# Reading the interface between a minibinder and FliS

The starting design is a 65-residue minibinder with a long opening loop and two helices, modelled against the flagellar secretion chaperone FliS from Heliobacteriaceae. All structures and binding outcomes here are computed predictions, not measurements.

Target sequence: MGGNQLSNADAYMTQKIMTSPPEELTTLLYDGALRFIKKGIVAIDEKNMLEAHQRIIRAQDIVIELMETLNMSQEISSQLMALYDFVLYCLVEGNVKKDKTHLNHAQELLQDMRDTWVEAIKQSRIQKTSPAPVNA

Starting design: RRRARYRGRYRRLPYDEPEEVVEEARRNLRAFFRAQLGGAAAESPEALEELSRRRREALLEALVR

Modelled complex:
Amino acid sequence: MGGNQLSNADAYMTQKIMTSPPEELTTLLYDGALRFIKKGIVAIDEKNMLEAHQRIIRAQDIVIELMETLNMSQEISSQLMALYDFVLYCLVEGNVKKDKTHLNHAQELLQDMRDTWVEAIKQSRIQKTSPAPVNA
Amino acid sequence: RRRARYRGRYRRLPYDEPEEVVEEARRNLRAFFRAQLGGAAAESPEALEELSRRRREALLEALVR
């Protein structure tokens, strides 16, 4: 028990992770990856290349988790996998070269994916609870 | 290639026309995400529970630890 005294932020995040509904876990994964990319970019600007490497590796690990848990039973899943492949490519290239251009591409695409997912959750909840979703 | 350059985390994409591949996937993203959210027919309740368990552990490892 090395973390006997969790910070308030750690306790909040742990509770959020453990109590979020399953569909929100994907949002948290996107948000986590985005935060690590941003921190990696800041670290490059500060010339802290060890910190940049560590932050970008964490972003890569989250994207890999999304890819490994993607349900490939649906035909359209290959297109989503291609999107994750491109993001991971940009993170790897950006990390190797310490190149913010690739990191910005990864960030922009992940942000779009995250925002689209959140919109899809909202639509799903409206359809489940709405007696007549036409022209609401 | 990937093994020599990137130490095993990611295989190299065929990068010849990445923007067209990306743009096609982006156009279909909303439809894909709706299918994932409506995909109870594609996954058993047990599989969905295991996915959630795995993702919570990944989040704890990434964001807390």
């Amino acid at each position: 028990m090395g973390g006997n005294q969790l910070s308030n932020a750690d306790a909040y995040m742990t509770q959020k992770i453990m109590t979020s509904p399953p569909e929100e876990l994907t949002t948290l994964l996107y948000d986590g990856a985005l935060r690590f990319i941003k921190k990696g970019i800041v670290a490059i600007d500060e010339k802290n290349m060890l910190e940049a490497h560590q932050r970008i590796i964490r972003a890569q690990d989250i994207v890999i988790e999304l890819m490994e848990t993607l349900n490939m039973s649906q035909e359209i899943s290959s297109q989503l996998m291609a999107l994750y492949d491109f993001v991971l490519y940009c993170l790897v290239e950006g990390n190797v070269k310490k190149d913010k251009t690739h990191l910005n591409h990864a960030q922009e695409l992940l942000q779009d994916m995250r925002d689209t997912w959140v919109e899809a959750i909202k639509q799903s909840r409206i359809q489940k609870t709405s007696p007549a979703p036409v022209n609401a | 290639r990937r093994r020599a350059r990137y130490r095993g985390r990611y295989r190299r994409l065929p990068y010849d026309e990445p923007e067209e591949v990306v743009e096609e996937a982006r156009r279909n993203l909303r439809a894909f995400f709706r299918a994932q959210l409506g995909g109870a027919a594609a996954e058993s309740p047990e599989a969905l529970e295991e996915l959630s368990r795995r993702r919570r552990e990944a989040l704890l490892e990434a964001l807390v630890r």

The binder's loop lies near target Phe86 and Tyr89. Helix 1 runs across target Leu80, Leu83 and Trp117, while helix 2 covers target Ile17, Leu25 and Leu29. Each candidate is made from the best design so far, the reference, and compared with it. Mutations always refer to the binder.

## The faces of the two helices

Is p.Arg11Lys/p.Glu24Gly/p.Arg56Ile likely to hurt the interaction?

Result: Yes, it likely does. Binder Arg56, in helix 2, hydrogen-bonds to the backbone of target Ile17 and Ser20. Isoleucine cannot, and it also loses target Met18. The other two positions hardly touch FliS, so Arg56 is the natural suspect, though it is not tested alone.

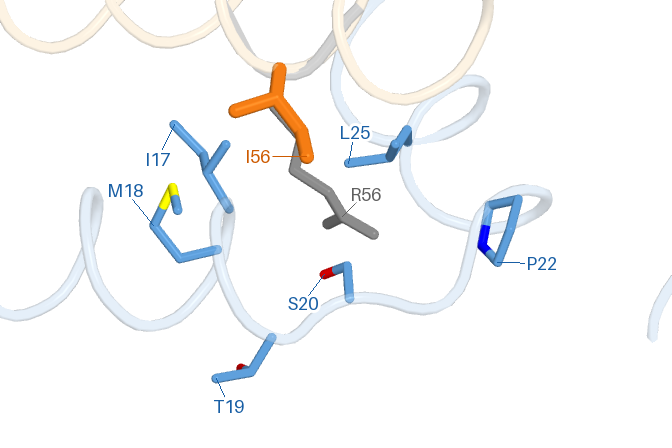
p.Arg56Ile near target Ile17, Met18 and Ser20, with the old side chain gray, the new one orange and target residues blue. The close-ups each come from a single predicted structure, whose polar contacts are dashed; the discussion ignores those that don't recur across predictions.

Suppose someone swaps in p.Leu29Lys. Is that an upgrade?

Result: No, a predicted downgrade. In helix 1, the leucine rests against target Leu83, Met113 and Thr116. Lysine gains a salt bridge to target Asp112 but leaves Leu83 and Met113, apparently a poor trade for hydrophobic packing.

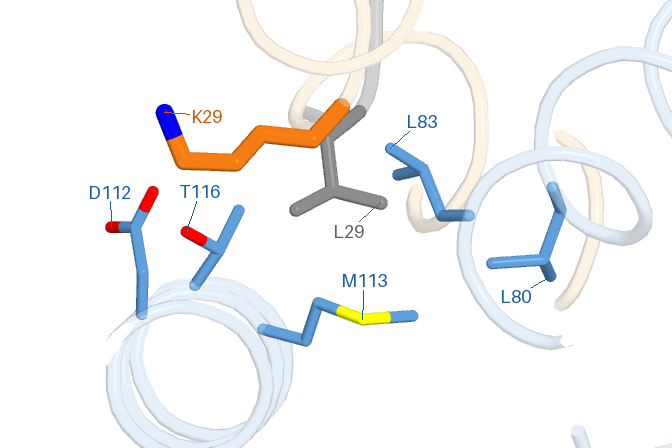
p.Leu29Lys with target Leu83, Asp112, Met113 and Thr116.

Is p.Arg55Met harmful or helpful?

Result: Helpful, by prediction, and this becomes the reference. The arginine in helix 2 hydrogen-bonds to target Thr26 and Thr69 while lying against target Leu25 and Leu29. Methionine gives up those bonds but packs against both leucines and Thr69. A flexible, uncharged chain probably suits this greasy patch better.

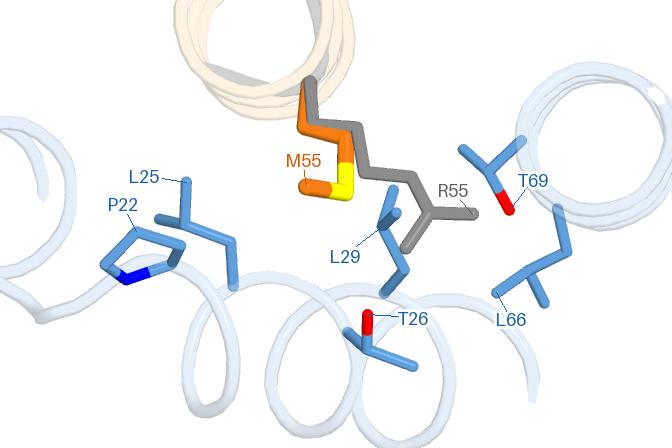
p.Arg55Met with target Leu25, Thr26, Leu29 and Thr69.

Good or bad for binding: p.Asn28Ser/p.Leu37Ile/p.Leu59Phe?

Result: Very bad in the prediction, which cannot place the binder reliably. In the reference, binder Asn28 hydrogen-bonds to target Gln79, binder Leu37 meets target Trp117, and binder Leu59 nestles among target Ile17, Leu25, Leu28 and Leu29. A phenyl ring may crowd that last site, but the three mutations cannot be separated.

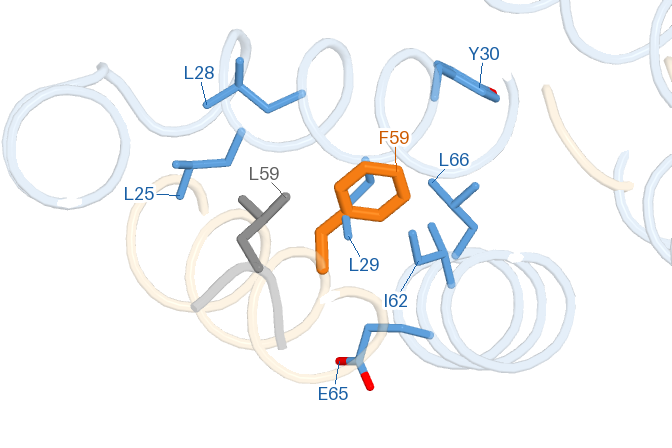
p.Leu59Phe, laid onto the earlier design's pose, with target Leu25, Leu28 and Leu29.

## Helix 1 and its surroundings

Would you expect p.Phe33Ala to hurt the interaction?

Result: No, it probably stays the same, so the reference stands. The ring covers target Leu80, Met113, Thr116 and Trp117, whereas alanine only grazes target Trp117 and Ala120. The binder shifts, and its loop makes new contacts with target Gln79 and Ala82, which may compensate.

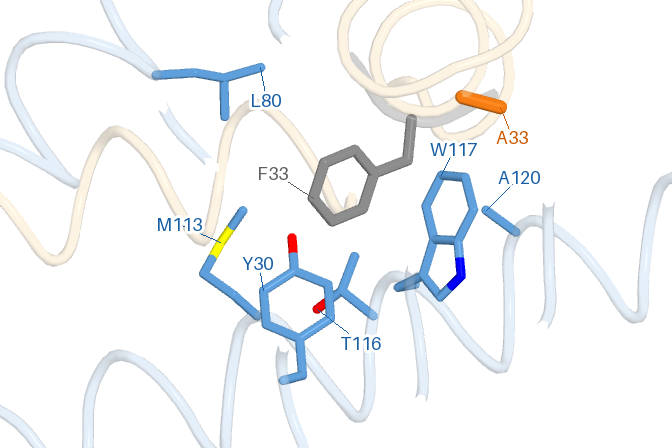
p.Phe33Ala with target Leu80, Met113, Thr116 and Trp117.

Would p.Val22Arg/p.Glu24Phe/p.Phe32Ile be an upgrade?

Result: Yes, a predicted upgrade, and all three mutations carry forward. Binder position 22 trades packing on target Leu83 and Phe86 for salt bridges to target Glu108 and Asp112. Binder Phe24 lies against target Gln79 and Leu83, where glutamate made little contact. Binder Ile32 reaches target Ile76, Gln79 and Leu80, whereas the reference's ring meets only Gln79. Charge now faces charge and nonpolar chains face nonpolar ones, but the binder also shifts, and no single mutation can claim the gain.

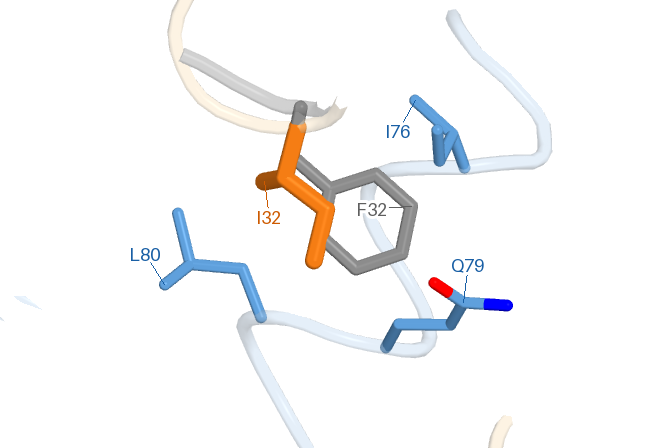
p.Phe32Ile with target Ile76, Gln79 and Leu80.

Is p.Leu13Phe/p.Leu37Tyr/p.Gly39Asn harmful or helpful?

Result: Harmful, the prediction says. Binder Phe13 keeps the leucine's partners, target Ala82 and Leu83. Binder Tyr37 stays on target Trp117 and adds a hydrogen bond to target Ser124, while binder Asn39 adds one to target Gln74. Some loop contacts vanish, but these local gains leave the decline unexplained.

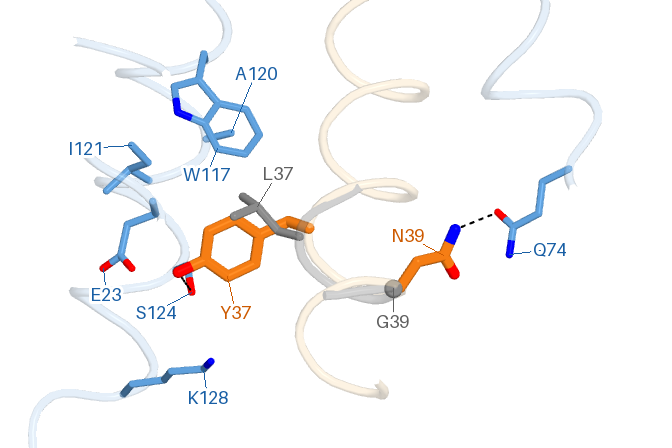
p.Leu37Tyr and p.Gly39Asn with target Gln74, Trp117, Ile121 and Ser124.

Good or bad for binding: p.Leu59Trp?

Result: Bad, as modelled. In helix 2, tryptophan reaches target Met13, Gly32 and Ile62 but loses target Leu25 and Leu28, and neighbouring binder Leu60 leaves target Ile17. The site seems to reward fit more than bulk.

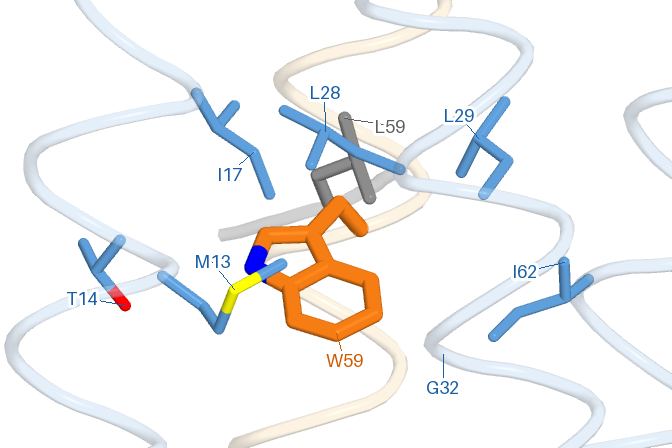
p.Leu59Trp with target Met13, Ile17, Leu28, Leu29 and Ile62.

Is p.Phe33Leu likely to weaken binding?

Result: No, it probably stays the same, and the mutation is not kept. Leucine meets the same target residues as the ring: Leu80, Met113, Thr116 and Trp117. As alanine already suggested, aromaticity seems dispensable here.

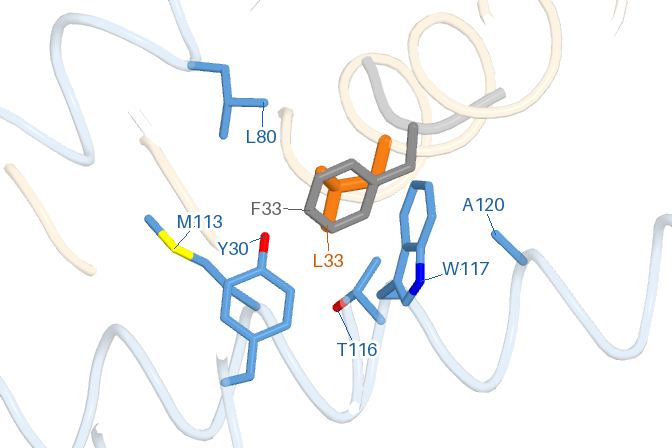
p.Phe33Leu with target Leu80, Met113, Thr116 and Trp117.

## Around helix 2

Suppose we try p.Pro18Asn/p.Arg54Glu/p.Arg65Ser. Is that an upgrade?

Result: No, a predicted downgrade. Binder Arg54 forms salt bridges with target Glu65 and Glu68, and glutamate replaces them with a potentially repulsive charge. Binder position 18 also loses target His105, position 65 stays peripheral, and the binder shifts. Repulsion is a plausible cause, though not an isolated one.

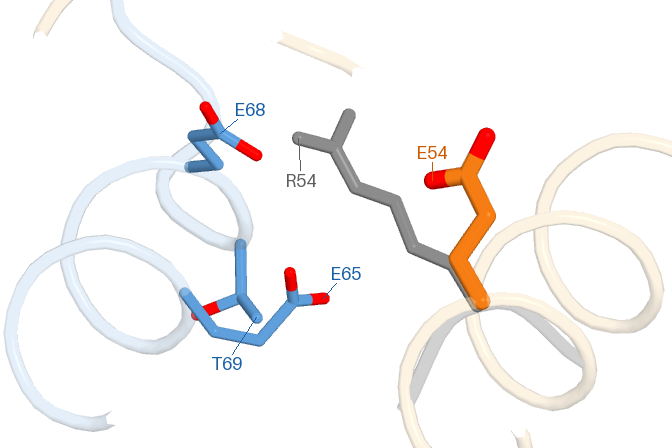
p.Arg54Glu with target Glu65, Glu68 and Thr69.

Is p.Pro14Ile/p.Met55Asn/p.Leu59Val harmful or helpful?

Result: Very harmful, by prediction. Binder Ile14 gains packing on target Phe86, but polar binder Asn55 only brushes the patch methionine covered, and the shorter binder Val59 loses target Leu25 and Leu28. Thinning two neighbouring hydrophobic contacts probably outweighs the gain.

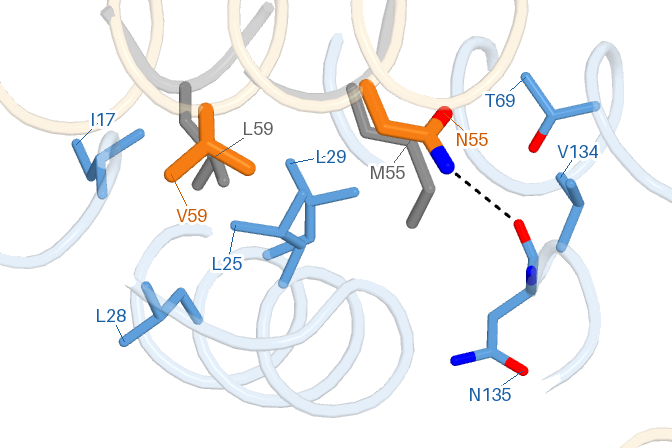
p.Leu59Val and p.Met55Asn with target Ile17, Leu25, Leu28, Leu29 and Thr69.

Good or bad for binding: p.Phe33Leu/p.Leu51Ile/p.Leu59Lys?

Result: Very bad, as computed. Binder Leu33 again keeps its partners and was neutral alone, which points to the other two mutations. Binder Ile51 loses target Thr69. Binder Lys59 loses target Leu25 and Leu28 and brings a charge into a hydrophobic site, likely a costly change.

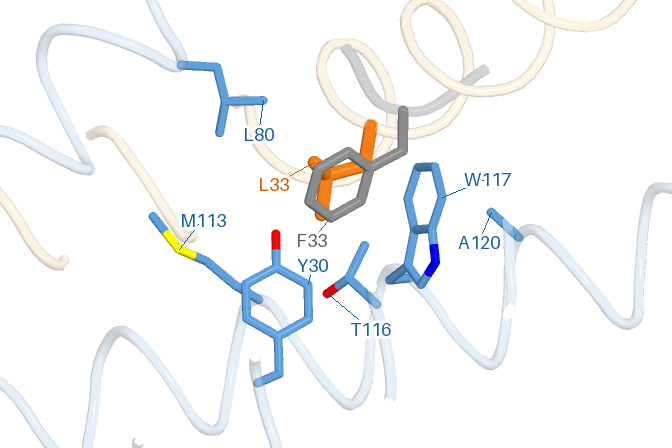
p.Phe33Leu with target Leu80, Met113, Thr116 and Trp117.

Is p.Arg54Gly likely to hurt the interaction?

Result: No, it probably stays the same, and the reference is unchanged. Both salt bridges, to target Glu65 and Glu68, disappear without evident cost. The earlier decline with glutamate therefore more likely reflects repulsion or the accompanying mutations than the missing bridges.

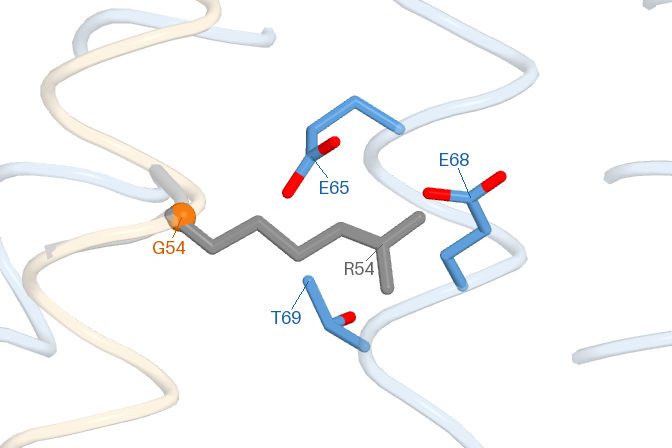
p.Arg54Gly with target Glu65, Glu68 and Thr69.

## The termini, the loop and helix 1

Would swapping in p.Arg1Ile/p.Gly39Asn/p.Arg65Tyr be an upgrade?

Result: No, the prediction is more of a wash, so none is kept. The binder's two end residues make little or no contact before or after. Binder Asn39 again hydrogen-bonds to target Gln74, which glycine only skims, but that bond appears to add little.

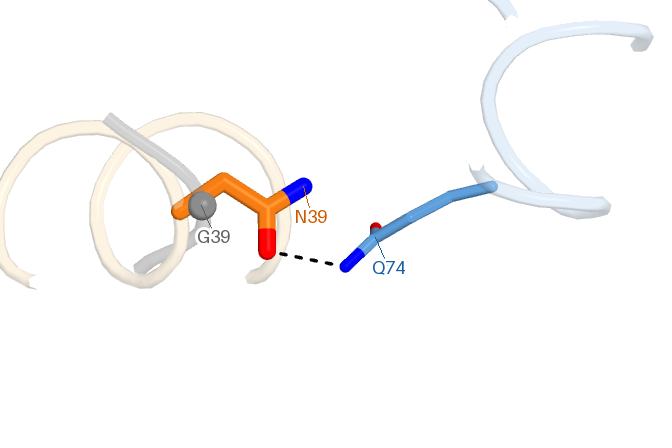
p.Gly39Asn with target Gln74.

Is p.Phe33Arg/p.Glu61Gly/p.Val64Ala harmful or helpful?

Result: Very harmful in the prediction, with no dependable binding arrangement to inspect. Arginine puts a charge where the ring met target Leu80 and Trp117. Glycine may loosen helix 2 where its backbone bonds to target Arg58, and alanine shortens a side chain that met target Asp10 and Met13. Any of these could contribute.

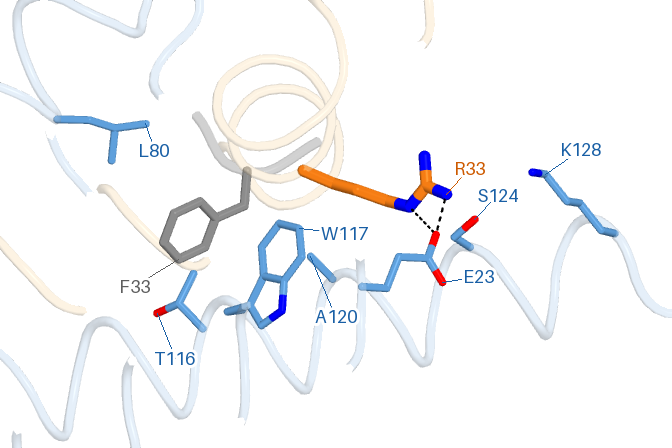
p.Phe33Arg with target Leu80, Thr116 and Trp117.

Good or bad for binding: p.Gln36Ser?

Result: Neither, as modelled, so glutamine stays. From helix 1, it hydrogen-bonds to target Ser77 and leans on target Leu80. Serine is too short for either and just brushes target Trp117, which suggests those contacts are expendable.

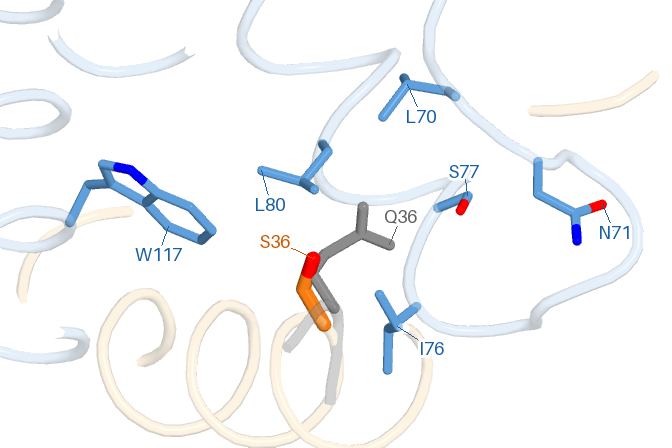
p.Gln36Ser with target Ser77, Leu80 and Trp117.

Should we expect p.Ala31Leu to hurt the interaction?

Result: No, it probably stays the same, and the reference holds. Leucine in helix 1 packs against target Ile76, which alanine hardly reaches. The loop loses salt bridges to target Asp61 and Asp85, perhaps offsetting any gain.

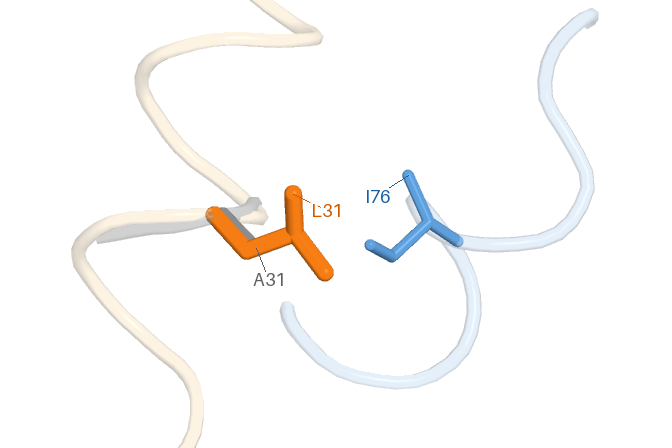
p.Ala31Leu with target Ile76.

Suppose someone swaps in p.Tyr15His. An upgrade?

Result: No, a predicted wash, and tyrosine stays. In the loop, it hydrogen-bonds to target Asp85 and rests on target Phe86 and Tyr89. The smaller histidine keeps only Tyr89, so the other contacts seem to matter little.

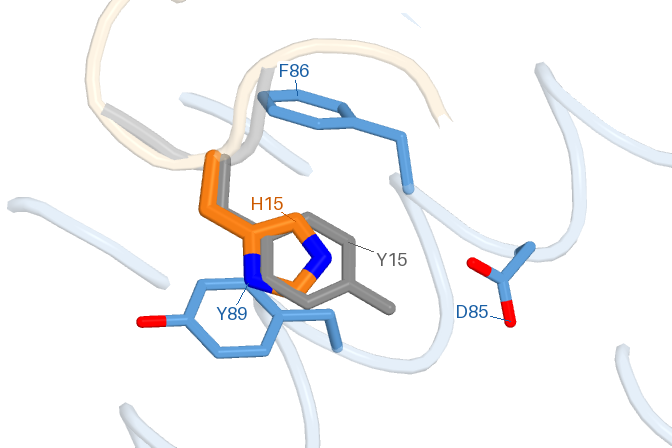
p.Tyr15His with target Asp85, Phe86 and Tyr89.

## What FliS wants from a binder

The best design is p.Val22Arg/p.Glu24Phe/p.Phe32Ile/p.Arg55Met. It is predicted to bind far better than the start, with a confidently modelled interface.

Final design: RRRARYRGRYRRLPYDEPEEVREFARRNLRAIFRAQLGGAAAESPEALEELSRRMREALLEALVR

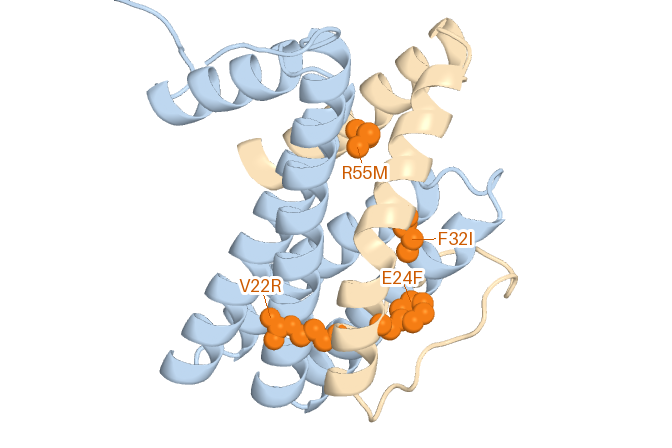
The whole final complex, with the target pale blue, the binder pale orange and side chains that differ from the start as orange spheres.

The predictions favor well-fitted hydrophobic side chains on both helices. On helix 2, that means binder Met55 and Leu59 against the patch around target Leu25 and Leu29. Every candidate that replaces Leu59 fares worse, although only tryptophan is tested alone. Binder Arg56, with its bonds to the target backbone, also looks worth keeping.

On helix 1, they favor binder Leu29 against target Leu83 and Met113, and, as a set, binder Phe24 and Ile32 near target Gln79 with binder Arg22 facing target Glu108 and Asp112. Binder position 33 accepts phenylalanine, leucine or alanine, and positions 15, 31, 36 and 54 each tolerate a substitution.

The predictions argue against lysine at binder position 29 and extra bulk at 59. Less certainly, since these mutations come in groups, they disfavor charge at 33 or 59, a shorter chain at 59, a short polar residue at 55 and an acid at 54. An added hydrogen bond or salt bridge is unlikely to pay if it costs hydrophobic fit.